# Shaping a minibinder for an invasion associated locus B family protein

A methionine lies on a strand of this invasion associated locus B family protein, offering its flexible, greasy side chain to the aromatic rings of a 67-residue minibinder. What else does the surface ask for?

Target: MRMFKKIFVTISMMILATTGTVWAQTPSRLHQFESWGAYSYKSAENTICYVLSMPLNALPTNVRHGDNFFLVTKRFSSPVSFEPQFMAGYVLKEGSEVIVTVGDKVFNFFTKDSSAWLASSGMETQLVAAMRAGATMKVQAVSKRGTRTTYTYSLKGVTAALNAAQNCH

Starting binder: QKLSFADLFGDDESLFALFRKLAKELEKNGKLSKEAQKQLKKLSKKKDREEIMDAFAFLWAIIQENQ

Predicted complex (target, then binder):
């Protein structure tokens, strides 16, 4: 009788030890709003909410562009702020700027590797406001090889996507 | 170990080439859950625009977490 009791306790402790929780964090899509997807990523300490799109058109047509993304990440602040970022499918020319145009408004991005961010702190609100008001966004870049590229993004759905990201908890 | 897009990009990069490199490194380091491995397997198949966006959103978030 004592041997069976010891065996059952050992098995139960092994089962409990193997049921340890591993938190595997994966982003979830909140919703697709026309050309823009809204996403959240939950970690143990934070929730990160962001929107992204891919261009509808890439020029010139005779080169490989890879996949190109424009992201806007929500910061938990008061008032809520956003951080725009361009990510090229290739390495950007060192020291070059990426030029983002919405209507008659022009924004300069500084570059590092394949990424670009607004060159001037405090312009994020103006760019996001322009994106909410605009129909298309043009992104002009220079590759490491010196190729000048142009990407056209639709802004259809960007306001709804940003509202979803703003309200994520 | 920190993983960045700069470490994985070359002169001639594509989304599939980037995702393959990142998936291999993450699996090698034991960083992928069972659900994440399923999501990456779907990504390696023919995809529409929304699936490509979802895959990028996933990989970008993992990279932010590991920086």
């Amino acid at each position: 009788m004592r041997m069976f009791k010891k065996i059952f306790v050992t098995i139960s402790m092994m089962i409990l030890a193997t049921t340890g929780t591993v938190w595997a964090q994966t982003p979830s899509r909140l919703h697709q709003f026309e050309s823009w997807g809204a996403y959240s990523y939950k970690s143990a300490e934070n929730t990160i909410c962001y929107v992204l799109s891919m261009p509808l058109n890439a020029l010139p047509t005779n080169v490989r562009h890879g996949d190109n993304f424009f992201l806007v990440t929500k910061r938990f602040s008061s008032p809520v702020s956003f951080e725009p970022q361009f990510m090229a499918g290739y390495v950007l020319k060192e020291g070059s700027e990426v030029i983002v145009t919405v209507g008659d408004k022009v924004f300069n991005f500084f570059t590092k590797d394949s990424s670009a961010w607004l060159a001037s702190s405090g312009m994020e609100t103006q760019l996001v406001a322009a994106m909410r008001a605009g129909a298309t966004m043009k992104v002009q870049a220079v590759s490491k090889r010196g190729t000048r590229t142009t990407y056209t993004y639709s802004l259809k759905g960007v306001t709804a996507a940003l509202n979803a990201a703003q309200n994520c908890h | 170990q920190k993983l960045s897009f700069a470490d994985l990009f070359g002169d001639d990069e594509s989304l599939f080439a980037l995702f393959r490199k990142l998936a291999k490194e993450l699996e090698k380091n034991g960083k992928l859950s069972k659900e994440a491995q399923k999501q990456l397997k779907k990504l390696s198949k023919k995809k529409d625009r929304e699936e490509i966006m979802d895959a990028f959103a996933f990989l970008w978030a993992i990279i932010q977490e590991n920086q």

That methionine is target M87. Nothing here is measured: all structures and binding effects are computed. Each trial alters the template, meaning the best design so far.

## Trial 1: F5Y+Q64R

Binder loop residue F5 rests on target M87; binder Q64, in helix 3, has no steady partner. Is the pair enhancing, neutral or detrimental for affinity?

Prediction: Enhancing, and it becomes the template.

The pose shifts. Y5 hydrogen-bonds to the backbone of target G89, while binder R64 grazes target Y41, I48 and T73. Either substitution could be responsible.

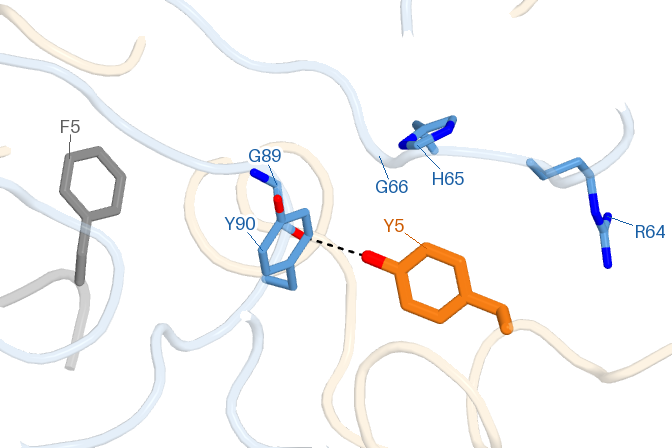
F5Y near target G89 and Y90, old binder overlaid on the new pose, with the old side chain gray, the new orange and target residues blue. Here and below, any dashes link polar atoms that lie close in one sampled model; the description keeps to bonds found in a majority of the models.

## Trial 2: K31L+M53V

Binder loop residue K31 has no steady contact, but M53 in helix 3 nestles against target W36, L52 and M54. Is this bad news for binding?

Prediction: Yes, binding suffers greatly.

No reliable pose emerges. Short, branched valine may not fill methionine's place, though K31L could contribute.

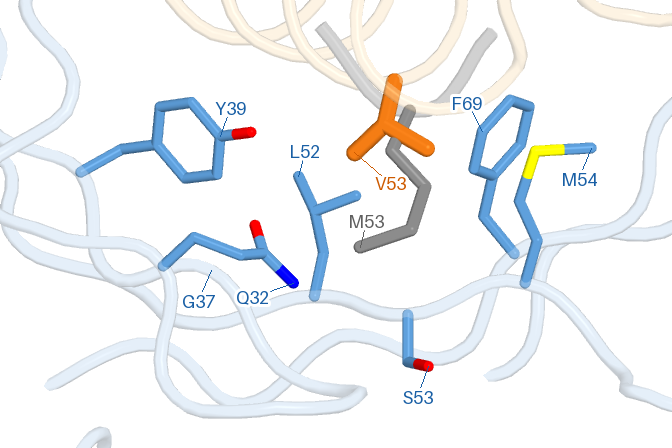
M53V near target L52 and M54.

## Trial 3: Y5T

Binder Y5 hydrogen-bonds to target G89. True or false: threonine here binds less tightly?

Prediction: False; it binds more tightly and joins the template.

T5 has no lasting contact, but binder L8 now meets target H65 and Y90, and binder D12 meets target V91. A smaller residue may let the loop settle better, despite losing backbone bonds to target S143 and T147.

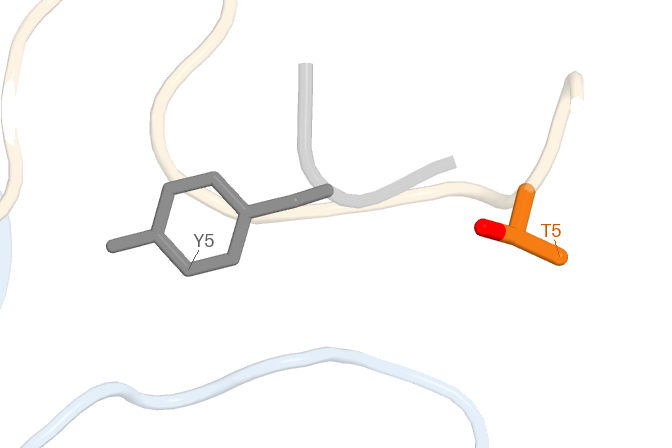
Y5T, old binder overlaid on the new pose, with no target residue close enough to draw.

## Trial 4: L43Y

Binder L43, in helix 2, has no regular target partner. Tighter or looser with tyrosine?

Prediction: Looser, so leucine stays.

Y43 gains a hydrogen bond to target D67, so the contacts do not explain the loss.

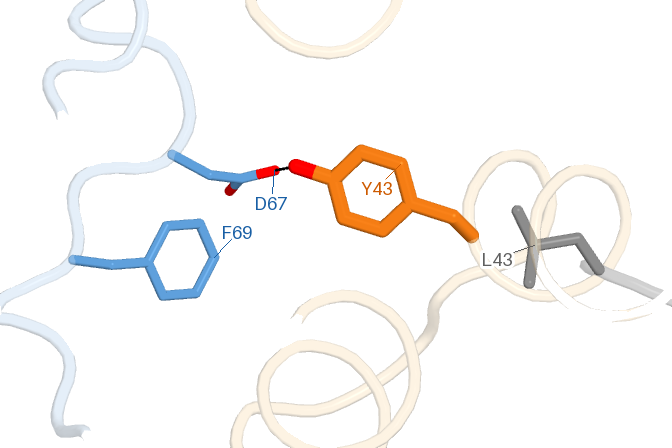
L43Y near target D67 and F69, old binder overlaid on the new pose.

## Trial 5: E13D

Binder loop residue E13 does not steadily engage the target. Does shortening it make binding worse or better?

Prediction: Most likely neither; the template stands.

D13 keeps the charge and also lacks a partner, which probably explains the indifference.

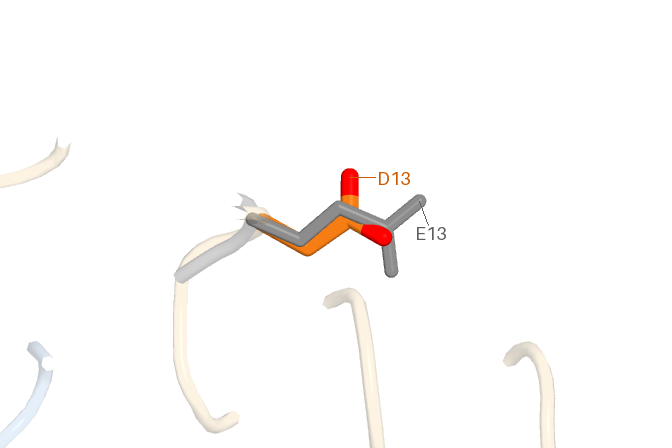
E13D, with no target residue close enough to draw.

## Trial 6: F9D+R64Y

Binder F9 lies against target loop residues R64, H65 and Y90. The binder's own R64 now forms a salt bridge with target E83. Do we lose affinity by replacing both?

Prediction: Yes, it falls sharply.

D9 only brushes target Y90 and R145, and binder Y64 leans on target I48. Losing the aromatic packing, the charge pair or both could account for it.

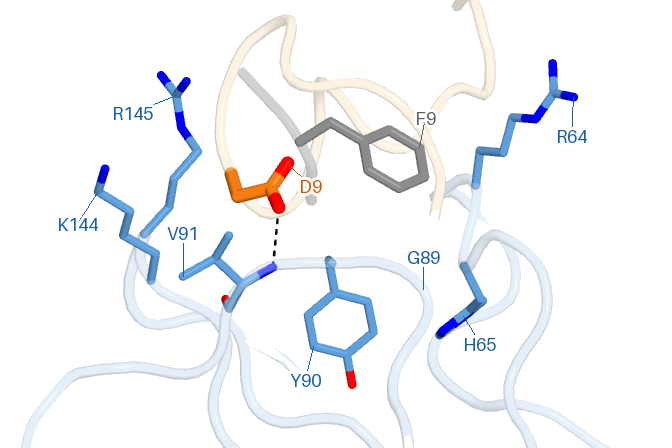
F9D near target R64, H65, Y90 and R145.

## Trial 7: F58Y+W60F

In binder helix 3, F58 touches target P27, and W60 spans target Y50, L71, T73 and M87. How would you classify the effect on affinity?

Prediction: Strongly detrimental.

Y58 touches target T26 and P27, but F60 no longer reaches target T73 or M87. The smaller ring may underfill this patch, although neither substitution is tested alone.

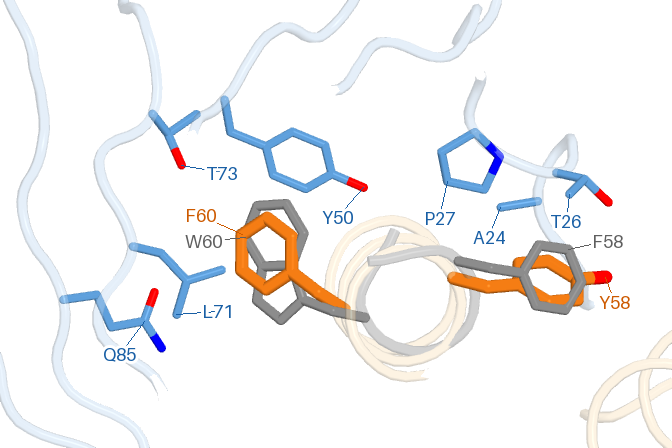
F58Y+W60F near target T26, P27, Y50, L71 and T73.

## Trial 8: L15Y

Binder L15, in helix 1, fits against target M87, A88 and G89, bonding backbone to backbone with the last. Frankly, is tyrosine bad news?

Prediction: Yes, binding suffers badly.

Y15 touches only target G89, without the backbone bond, and binder D12 loses its partners. The ring is probably too bulky for so close an approach.

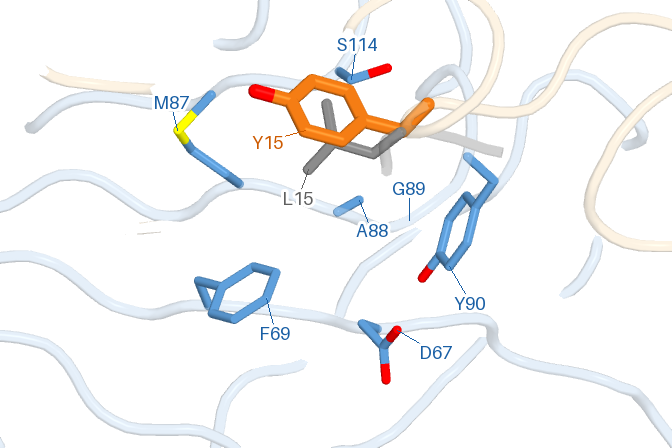
L15Y near target M87, A88 and G89.

## Trial 9: W60F+E65D

Binder W60 covers the patch beside target M87; E65, further along helix 3, touches target Y41 and S43. True or false: this variant binds less tightly?

Prediction: True, far less tightly.

D65 hydrogen-bonds to target Y41 and S43, but binder F60, L15 and F19 all lack contact with target M87. Uncovering that methionine plausibly outweighs the polar gains.

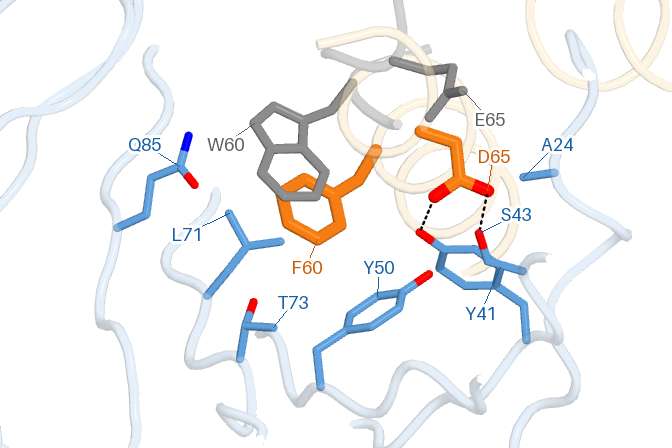
W60F+E65D near target Y41, S43, Y50 and L71.

## Trial 10: F19D+E65F

Binder F19, in helix 1, rests on target M87, and binder E65 on target Y41 and S43. Tighter or looser?

Prediction: Much looser.

The pose moves, with D19 just skimming target M87 and F65 meeting target Y41 and I48. A charge beside methionine seems unfavorable, but the new ring may share the blame.

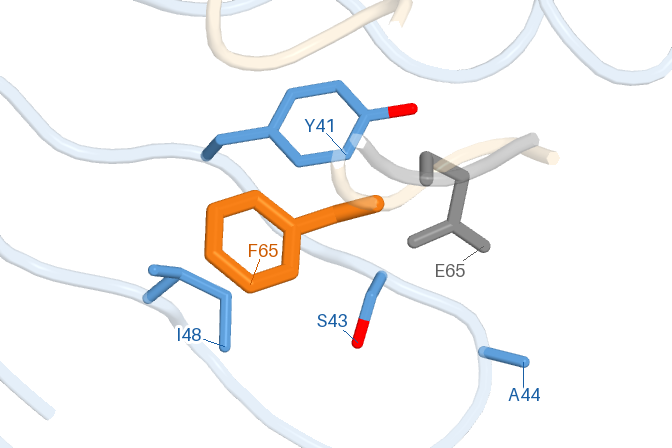
E65F near target Y41, S43 and I48.

## Trial 11: L8F+K46M

Binder loop residue L8 tucks among target V63, H65, Y90, S143 and T147; K46, in another binder loop, is unpartnered. Does binding get worse or better?

Prediction: Much worse, most likely.

F8 touches target V63, R64 and H65 but misses the rest, while M46 stays unengaged. This suggests, without proving, that the pocket suits leucine's shape better than a flat ring.

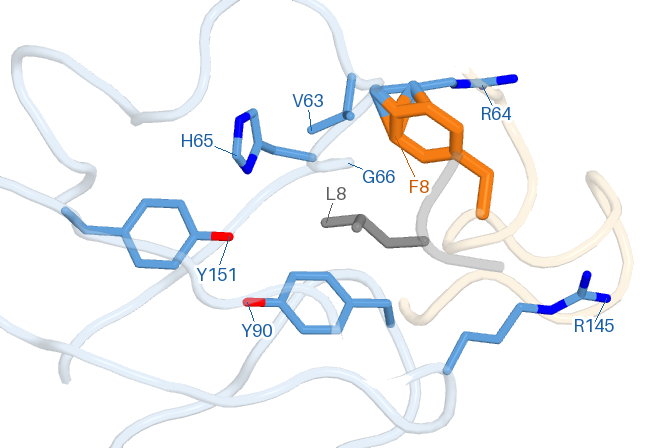
L8F near target V63, R64, H65 and Y90.

## Trial 12: K46R

Binder K46 has no steady hold on the target. If we make it arginine, do we lose affinity?

Prediction: No, it is roughly kept, and the template is unchanged.

R46 merely grazes target D67, apparently too lightly to matter.

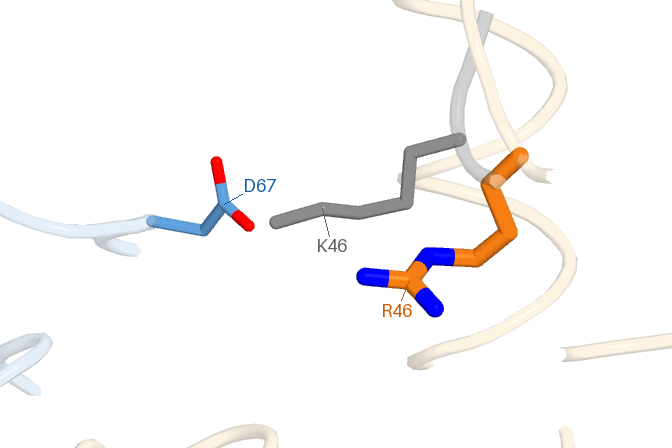
K46R near target D67.

## Trial 13: E50Y+A61M

In binder helix 3, E50 pairs with the charge of target R29 and touches target Q32; A61 sits against target P27, Y41 and Y50. Enhancing, neutral or detrimental?

Prediction: Severely detrimental.

The new tyrosine keeps target Q32 but forfeits the salt bridge, and M61 trades target P27 for I48. Lost charge pairing and crowding are both plausible causes.

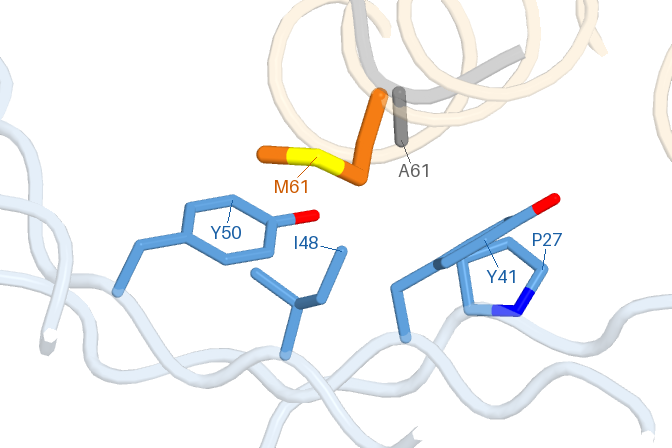
A61M near target P27, Y41, I48 and Y50.

## Trial 14: L8G

Binder L8 fills the pocket around target V63, H65 and Y90. Is removing its side chain bad news?

Prediction: Yes, binding drops steeply.

G8 scarcely reaches target Y90 and R145, and binder D12 and L15 lose their bonds to target K144 and G89. Leucine probably anchors this whole stretch.

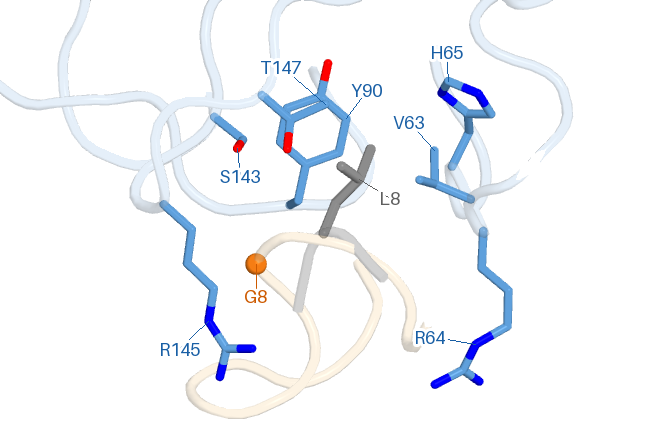
L8G near target V63, H65, Y90 and R145.

## Trial 15: M53I+W60F

Binder M53 contacts target W36, L52 and M54, and binder W60 contacts target Y50, L71, T73 and M87. True or false: these conservative substitutions weaken binding?

Prediction: True, and by a lot.

The binder cannot be placed with confidence. Staying hydrophobic seems insufficient; shape probably matters at one or both positions.

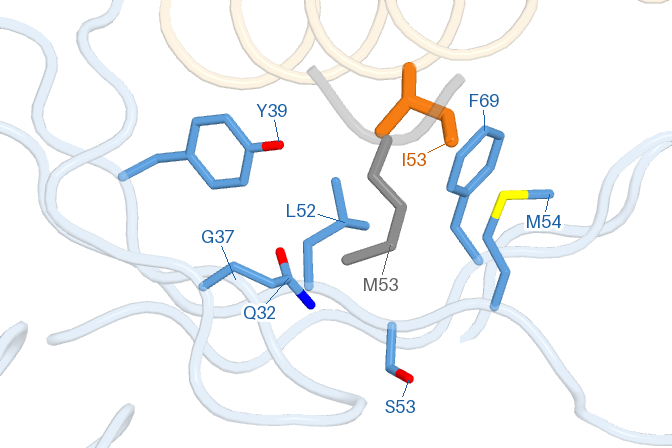
M53I near target L52, M54 and F69.

## Trial 16: D12S+F58Y

Binder loop residue D12 touches target V91 and forms a salt bridge with target K144; binder F58 meets target P27. Tighter or looser?

Prediction: Far looser.

S12 loses both partners, while Y58 adds target T26. The missing salt bridge is a likely cause, though F58Y has now appeared in two weakened variants.

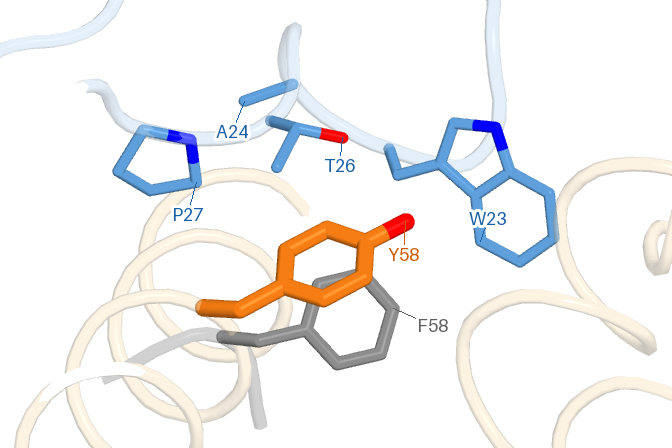
F58Y near target T26 and P27.

## Trial 17: S4N+E65D

Binder loop residue S4 has no steady partner, and binder E65 lies against target Y41 and S43. Can you tell whether binding gets worse or better?

Prediction: Better, most likely, and both substitutions are kept.

N4 brushes target N62 and V63, and D65 hydrogen-bonds to target Y41, S43 and N46. New hydrogen bonds also link the binder's backbone to target Q25 and R145. Aspartate may suit this polar corner, which would point to W60F as the problem in trial 9, but S4N could be helping here.

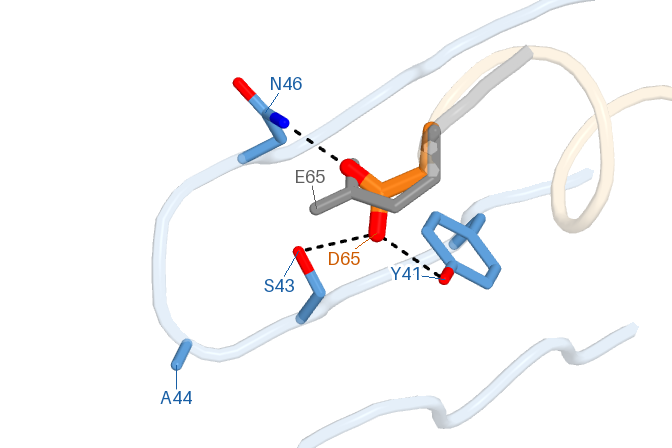
E65D near target Y41, S43 and N46.

## What does this target want?

The best design, from trial 17, carries S4N+F5T+Q64R+E65D and is predicted to bind far better than the start.

Final binder: QKLNTADLFGDDESLFALFRKLAKELEKNGKLSKEAQKQLKKLSKKKDREEIMDAFAFLWAIIRDNQ

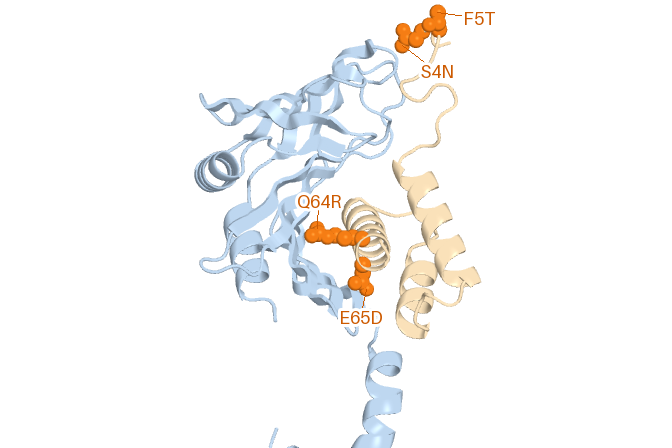
The final complex, target pale blue and binder pale orange, with side chains that differ from the start as orange spheres.

The predictions favor a closely fitted hydrophobic interface. Single substitutions support binder L8 in the target's loop pocket and binder L15 beside target M87. Paired substitutions less directly support rings at binder F9 and F19, long M53, broad W60 and small A61.

Around that core, they favor acidic binder residues: D12 facing target K144, E50 facing target R29, and D65 facing target Y41, S43 and N46. At binder position 5, threonine is preferred to tyrosine.

They disfavor removing the side chain at binder position 8, placing tyrosine at 15 or 43 and, more tentatively, shrinking W60 or putting charge in place of the contacting rings. An added hydrogen bond alone does not ensure better predicted binding.